Mutating an antibody against a WYL domain-containing protein

The target is a WYL domain-containing protein from Hyphomicrobiales, possibly a single domain of it: MTAERLKRAILDRRCLTAWYRGTERRFALHALGLKADGTPAAFAFQYGGGTTTNLPARGEWRCFDLDQLADIQQNGDRWRTPPNYNLARQTCLAEILLSIPER

The starting binder is an antibody Fv, with heavy (HC) and light (LC) variable domains: VH: QVQLVQSGAEVKKPGSSVKVSCKASGYSFSDSALNWVRQAPGQGLEWMGRIVPLLDFIDYNGKFKGRVTITADKSTSTAYMELSSLRSEDTAVYYCARQARGNIAIAYWGQGTLVTVSS VL: DIVMTQTPLSLPVTPGEPASISCRSSKSLVSKNGNTLLYWYLQKPGQSPQLLIYQASNRASGVPDRFSGSGSGTDFTLKISRVEAEDVGVYYCAQGLEGPTTFGGGTKVEIK

Modelled complex:
């Protein structure tokens, strides 16, 4: 079920809330795929919630290991694709399987 | 230890289908790619496709896309490959094989399943 | 699809002598991360393939140091410094850069 929720969120451009490594995160999921070591992961723009370090006020791109996301819910927040969204430059995913188109 | 145990050999008639199973143990089945590779007698290796069960993403080799169905059951850690509309040239050993984490090699292979298609 | 071309097709060897197998890809196998996604496998008689070399030059666990891989871009070599009887079988190169995964045609190494 988790994969379906993530895919729907990308396709429908719905922001998500989830727990990741001990903190609640609010983010706009932009891509799913595999890291260079083969780990399934999500390339997401985190605009709210906690981190192990500071989150910049306008948000930051994150690389979430999919097996560490828990309690994934749609949250109704406004979708955001920052202008620096660039699949060629991102370093989270070596292989992209589903994404928001660039432009 | 990583183990991939496949279903037994099958003899099939042309035009029928075969479904080969691959039961995995000793690793995280859901988040590792599982590949299917075949080898006709005396021939080389031919990749058929893969599944990443956690993402429910399936890639097929275009040669087989119309005839191959790859599925997985996460609750039993078992993958399946079904090949339809069998022809004599589909006679081969069919392997499942896991992608290793880190180096992303197709590193762990099942014992193989011989499928013989004869009239 | 990336075409993988292996030579020779057959390589009869005398035990104790070196052996060398060539693999050429139709496209560079260097990923955006700088890794070269070229792999070598050995299939011994009656067995499943086993990984020998990953990412062009790294020996897989348990592989003896008489096996070495080299090359970059499109031209790759597997060397066996001193062939032993247990090294007989068919050697395959494979690329992991793009789907579909493709293999070379194989090189059969056998004792003369």
């Amino acid at each position: 079920m988790t994969a379906e929720r993530l895919k729907r969120a990308i396709l429908d451009r719905r922001c998500l809330t989830a727990w990741y490594r001990g903190t609640e995160r609010r983010f706009a999921l932009h891509a799913l795929g595999l890291k260079a070591d083969g780990t399934p992961a999500a390339f997401a723009f985190q605009y709210g919630g906690g981190t192990t370090t500071n989150l910049p006020a306008r948000g930051e791109w994150r690389c979430f290991d999919l097996d560490q996301l828990a309690d994934i819910q749609q949250n109704g927040d406004r979708w955001r694709t920052p202008p620096n969204y660039n699949l060629a430059r991102q370093t989270c995913l070596a292989e992209i399987l589903l994404s928001i188109p660039e432009r | 230890q990583v183990q991939l145990v496949q279903s037994g050999a099958e003899v099939k008639k042309p035009g029928s289908s075969v479904k080969v199973s691959c039961k995995a143990s000793g690793y995280s089945f859901s988040d590792s790619a599982l590949n299917w590779v075949r080898q006709a007698p005396g021939q080389g290796l031919e990749w058929m496709g893969r599944i990443v069960p956690l993402l429910d993403f399936i890639d097929y080799n275009g040669k087989f896309k119309g005839r191959v169905t790859i599925t997985a059951d996460k609750s039993t850690s078992t993958a399946y490959m079904e090949l339809s509309s069998l022809r004599s040239e589909d006679t081969a050993v069919y392997y499942c094989a896991r992608q290793a984490r880190g180096n992303i090699a197709i590193a762990y292979w099942g014992q193989g399943t011989l499928v013989t298609v004869s009239s | 699809d990336i075409v993988m071309t292996q030579t020779p097709l057959s390589l009869p060897v005398t035990p104790g002598e070196p052996a060398s197998i060539s693999c050429r890809s139709s496209k560079s196998l260097v990923s955006k991360n700088g890794n070269t996604l070229l792999y070598w496998y050995l299939q011994k008689p009656g067995q499943s393939p086993q990984l020998l070399i990953y990412q062009a030059s790294n020996r897989a666990s348990g592989v003896p140091d008489r096996f070495s891989g080299s090359g970059s871009g499109t031209d790759f070599t597997l060397k066996i410094s001193r062939v032993e009887a247990e090294d007989v079988g068919v050697y395959y190169c494979a690329q992991g850069l793009e789907g579909p995964t493709t293999f070379g045609g194989g090189t059969k190494v056998e004792i003369k």

Numbering is sequential along each chain, and residues without an HC or LC label belong to the target. The site combines a hydrophobic patch (Leu32, Leu34, Pro40, Leu66, Leu97), nearby charges (Lys7, Asp67, Glu95) and a loop around Asp37. Initially, CDR-H2 covers the patch, CDR-H3 meets the loop, and HC Arg50 forms a salt bridge with Glu95.

Nothing here is measured: structures and outcomes alike are computed predictions. Each variant is built on, and compared with, the best design so far.

For binding to the target, isoleucine in place of HC Leu54 is predicted to be beneficial. Both side chains pack against Pro40, Leu66 and Asp67, while neighboring HC Leu55 loses its contact with Pro40. Isoleucine branches closer to the backbone and may fit better, but the contacts do not explain the gain. The mutation is carried forward.

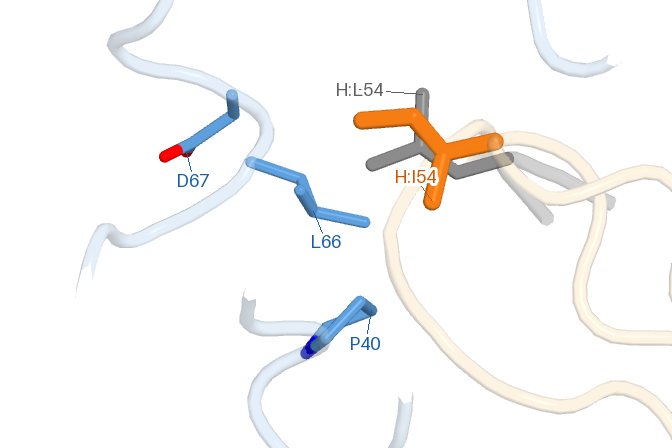
Isoleucine in place of HC Leu54 near Pro40, Leu66 and Asp67, with the old side chain gray, the new one orange and target residues blue. The close-ups each come from a single predicted structure, whose polar contacts are dashed; a bond that most other predictions lack is treated as absent in the text.

Here is the deal with the variant carrying phenylalanine in place of HC Asp56 and serine in place of HC Gln99: it is predicted to bind far worse. Previously, the HC Asp56 backbone hydrogen-bonds to Lys7, and HC Gln99 grazes Leu34 and Gly38. The variant cannot be placed reliably on the target. Losing an acid beside Lys7 may matter, but either mutation could be responsible, and both are dropped.

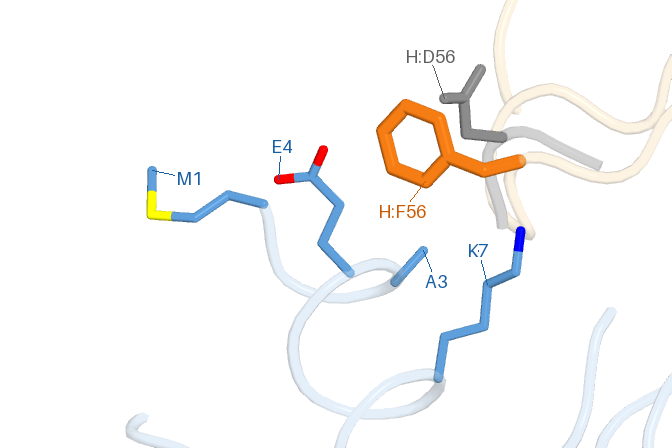
Phenylalanine in place of HC Asp56, with Met1, Ala3, Glu4 and Lys7.

The sequence containing alanine in place of HC Val52 and serine in place of HC Ile104 is expected to bind much more loosely. The valine sits at the edge of Leu34 and Pro40, and the isoleucine rests against Asp37. Shrinking both removes nonpolar surface from two parts of the interface, which may be why no dependable binding arrangement emerges. Neither is kept.

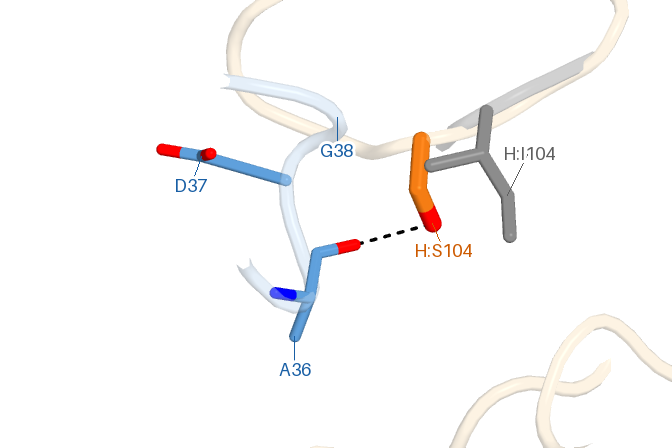
Serine in place of HC Ile104, with Ala36, Asp37 and Gly38.

For binding, histidine in place of HC Asp31 together with tyrosine in place of HC Leu55 is predicted to be strongly detrimental. Histidine keeps the Pro40 contact and removes a negative charge near Asp67. Tyrosine retains leucine's contacts, reaches Gly33, Pro40 and Leu97, and hydrogen-bonds to the backbones of Gly33 and Ala41. However, HC Asp56 loses its bond to Lys7. The ring may displace CDR-H2, so extra contacts need not mean a better fit. The pair is discarded.

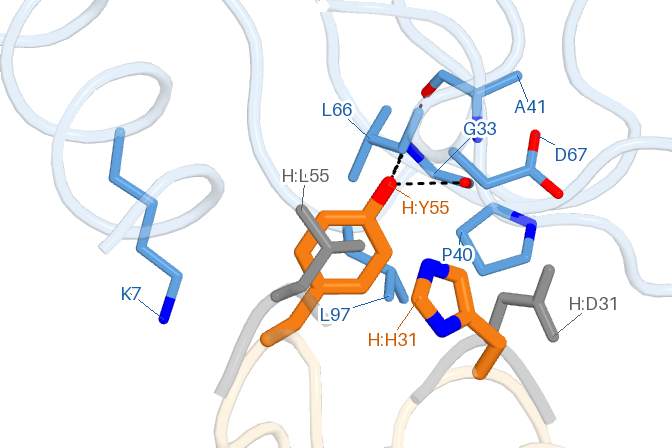
Tyrosine in place of HC Leu55 and histidine in place of HC Asp31, with Lys7, Gly33, Pro40, Ala41 and Asp67.

Here is the deal with tyrosine in place of HC Asp31 plus asparagine in place of LC Ser31: this variant is predicted to bind better. The aspartate lies on Pro40, close to the like-charged Asp67, whereas the neutral tyrosine packs against Leu66 and Asp67. Packing around CDR-H2 shifts, and hydrogen bonds to Lys7 and Asp37 are lost. LC position 31 has no lasting contact before or after, so tyrosine is the likelier contributor, though it is not tested alone. Both are carried forward.

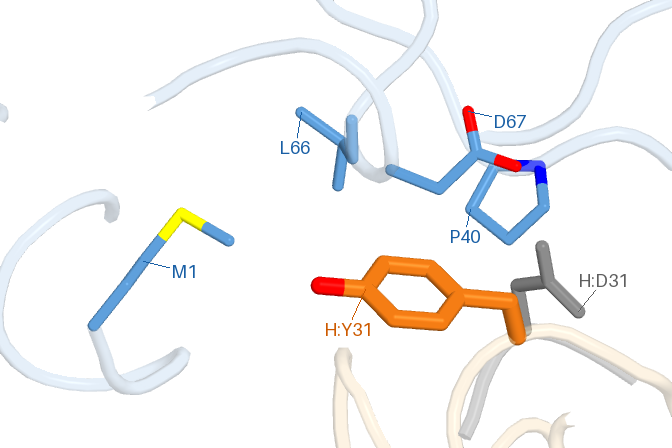
Tyrosine in place of HC Asp31, with Pro40, Leu66 and Asp67.

The sequence containing tryptophan in place of HC Leu55 is expected to bind far more loosely. Leucine nestles among Leu32, Gly33, Pro40, Leu66 and Leu97, with its backbone bonded to Lys7. With tryptophan, the complex has no trustworthy arrangement. This single mutation suggests, in line with the earlier tyrosine, that the pocket cannot accommodate a large ring. Leucine stays.

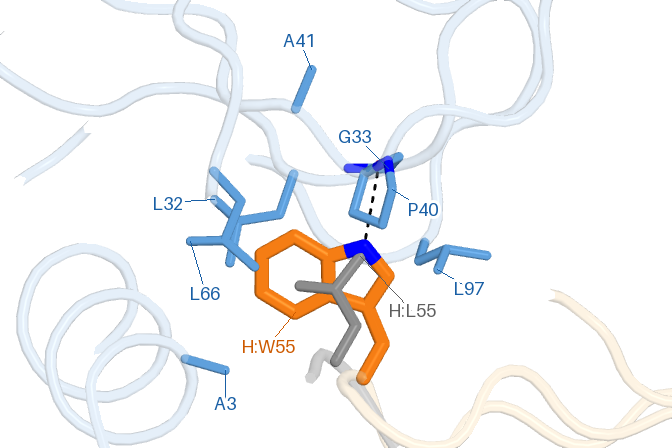
Tryptophan in place of HC Leu55, with Leu32, Gly33, Pro40, Leu66 and Leu97.

For binding, phenylalanine in place of HC Ile104 is predicted to be highly detrimental. Isoleucine packs against Asp37, while the ring instead meets Leu34, Ala36, Gly38 and Ala94. HC Gly102 regains a backbone bond with Asp37, but HC Phe57 loses Leu34 and Glu95, and HC Leu55 loses Pro40. The ring seems to gain its contacts at the expense of CDR-H2, and it is not retained.

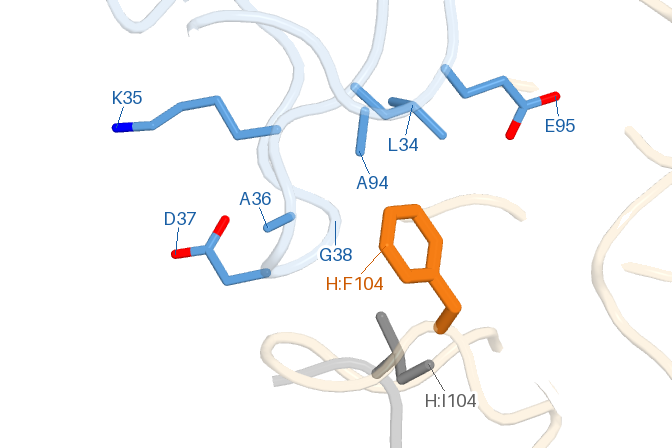
Phenylalanine in place of HC Ile104, with Leu34, Ala36, Asp37, Gly38 and Ala94.

Here is the deal with valine in place of HC Ala33: the variant is predicted to bind better. Alanine makes no consistent contact, and valine just reaches Leu34. Hydrogen bonds form from HC Arg101 to Thr39 and between the backbones of HC Gly102 and Asp37, although CDR-H2 gives up some packing. The slightly larger side chain may help seat CDR-H3. Valine joins the best design so far.

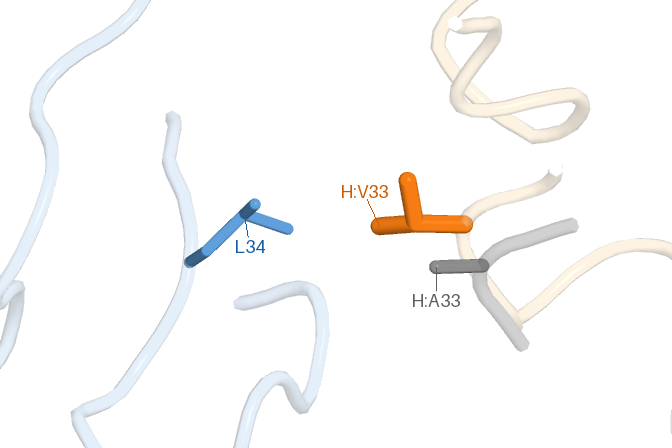
Valine in place of HC Ala33, with Leu34.

The sequence containing histidine in place of LC Lys32, isoleucine in place of LC Asn35 and glycine in place of LC Glu98 is expected to bind more loosely. Lysine only brushes Ala88, whereas histidine packs against Ala94. The other two positions have no stable target contact in either form. HC Arg101 loses its bond to Thr39, but the contacts do not single out a cause. All three mutations are dropped.

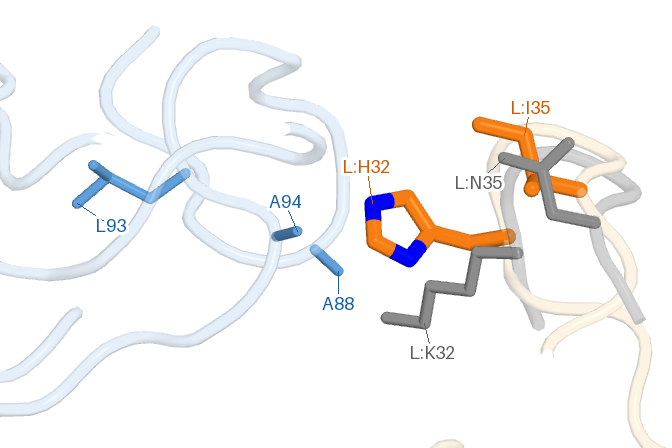
Histidine in place of LC Lys32 and isoleucine in place of LC Asn35, with Ala88, Leu93 and Ala94.

For binding, isoleucine in place of HC Val33 is predicted to be detrimental. The light contact with Leu34 gives way to packing on Gly38. CDR-H2 gains contacts, but HC Tyr31 loses one with Pro40 and HC Arg101 loses its Thr39 bond. Since valine outperforms both alanine and isoleucine, the space here probably suits a narrow range of sizes. Valine remains.

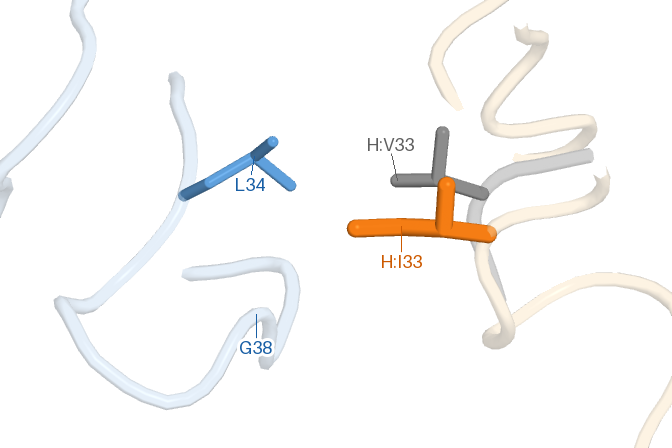
Isoleucine in place of HC Val33, with Leu34 and Gly38.

Here is the deal with aspartate in place of HC Arg101, proline in place of HC Ile104 and phenylalanine in place of LC Asn33: the variant is predicted to bind better. Asparagine scarcely reaches Ala36, but phenylalanine packs against Ala36, Thr91, Leu93 and Ala94, a largely nonpolar surface that suits a ring. Aspartate gives up arginine's contacts with Asp37 and Thr39, while proline stays against Asp37. HC Asn103 takes over the backbone bond with Asp37 from HC Gly102, and HC Gln99 bonds to the Gly38 backbone. The new packing and a reseated CDR-H3 may both help, though credit cannot be divided. All three are carried forward.

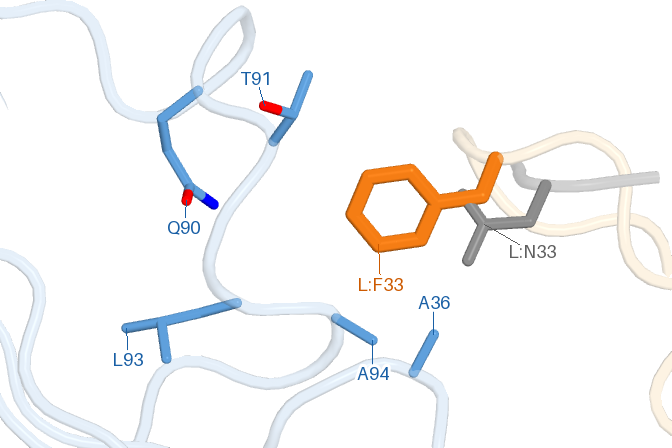
Phenylalanine in place of LC Asn33, with Ala36, Thr91, Leu93 and Ala94.

The sequence containing leucine in place of HC Tyr31, arginine in place of HC Phe57 and leucine in place of HC Gly102 is expected to bind much more loosely. The original residues respectively cover Leu66 and Asp67, pack against Leu97, and skim Asp37. No credible placement is found for the variant. Arginine may be ill suited beside hydrophobic Leu97, and replacing glycine may strain CDR-H3. None is kept.

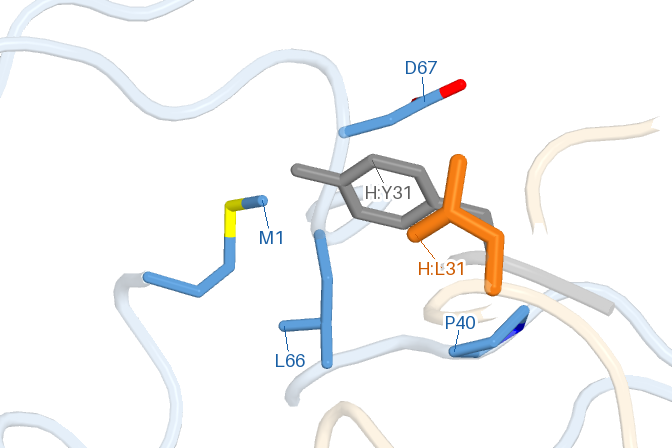
Leucine in place of HC Tyr31, with Pro40, Leu66 and Asp67.

For binding, the combination of leucine in place of HC Tyr31, phenylalanine in place of HC Ser32 and proline in place of HC Val33 is predicted to be roughly neutral. Leucine keeps Asp67 but leaves Leu66, and HC Ile54 picks up contacts with both. Proline, similar in size to valine, still packs against Leu34, and HC position 32 remains without a steady contact. Leucine being tolerated here suggests that the previous variant suffers mainly from its other mutations. The best design so far is unchanged.

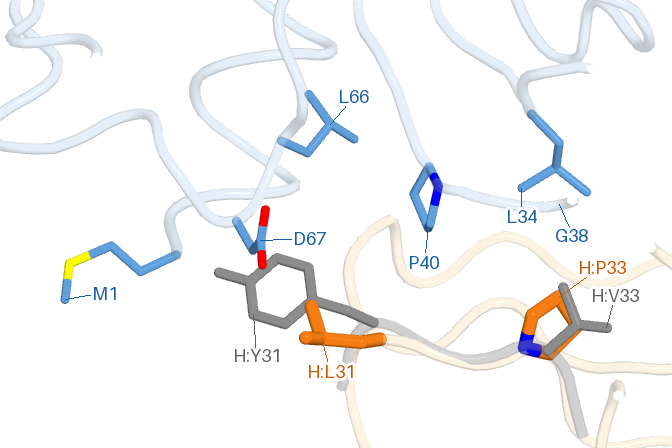
Leucine in place of HC Tyr31 and proline in place of HC Val33, with Leu34, Leu66 and Asp67.

Here is the deal with isoleucine in place of HC Leu55, valine in place of HC Pro104 and tryptophan in place of LC Phe33: the variant is predicted to bind worse. Isoleucine keeps Leu32 and reaches Leu97, but loses Leu66 and the Lys7 bond. Valine leaves Asp37 and only grazes Lys35, Ala36 and Gly38. Tryptophan holds Leu93 and Ala94 but not Ala36 or Thr91. Each stays hydrophobic, so shape is the likely problem. The mutations are dropped.

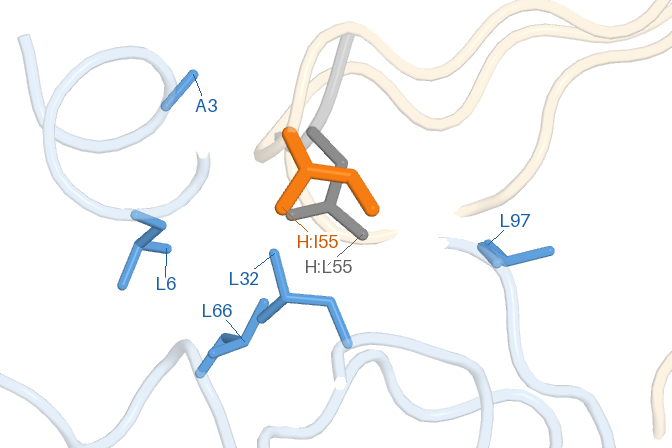
Isoleucine in place of HC Leu55, with Leu32, Leu66 and Leu97.

The sequence containing valine in place of HC Leu55, isoleucine in place of HC Pro104 and leucine in place of LC Phe33 is expected to bind far more loosely. Valine keeps the backbone bond to Lys7 but no longer packs against Leu32 or Leu66. Isoleucine loses Asp37 and lightly touches Ala36 and Gly38, while leucine retains only Thr91 and Ala94. Thinner packing in all three places plausibly explains the decline, and none is retained.

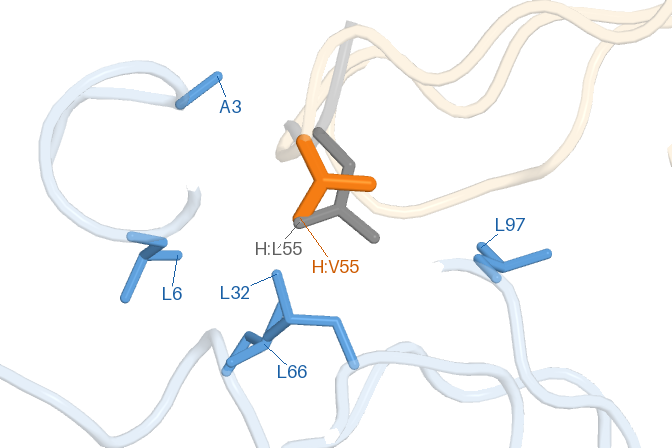
Valine in place of HC Leu55, with Leu32, Leu66 and Leu97.

The best design overall carries HC Tyr31, Val33, Ile54, Asp101 and Pro104 with LC Asn31 and Phe33. It is predicted to bind far better than the start, with a confidently modelled interface. Its sequence is: VH: QVQLVQSGAEVKKPGSSVKVSCKASGYSFSYSVLNWVRQAPGQGLEWMGRIVPILDFIDYNGKFKGRVTITADKSTSTAYMELSSLRSEDTAVYYCARQADGNPAIAYWGQGTLVTVSS VL: DIVMTQTPLSLPVTPGEPASISCRSSKSLVNKFGNTLLYWYLQKPGQSPQLLIYQASNRASGVPDRFSGSGSGTDFTLKISRVEAEDVGVYYCAQGLEGPTTFGGGTKVEIK

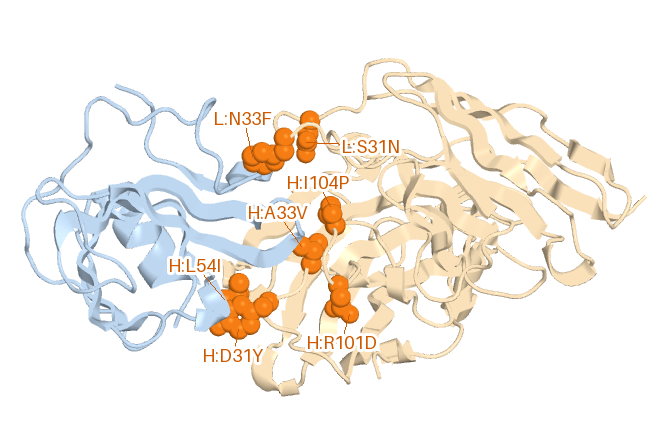
The whole final complex, with the target pale blue, the binder pale orange and side chains that differ from the start as orange spheres.

On this target, the predictions favor closely fitted nonpolar side chains across the hydrophobic patch: HC Leu55 against Leu32 and Leu66, HC Ile54 against Pro40, HC Val33 and Val52 against Leu34, and HC Phe57 against Leu97. Beside Asp67, they lean toward an uncharged packing residue at HC position 31. They also favor compact HC Pro104 against Asp37 and LC Phe33 on the surface around Leu93, although these two arrive together.

Polar contacts complete the modelled interface. HC Arg50 pairs with Glu95, the HC Leu55 and Asp56 backbones bond to Lys7, HC Gln99 and Asn103 hold the backbone at Gly38 and Asp37, and LC Lys32 bonds to the backbones of Leu87 and Gln90.

The predictions argue most clearly against large rings at HC positions 55 and 104, and against going beyond valine's size at HC position 33. With less certainty, they discourage shortening HC Leu55 or placing a charge against Leu97. Throughout, they favor a side chain that fits alongside its neighbors over one that simply touches more of the target.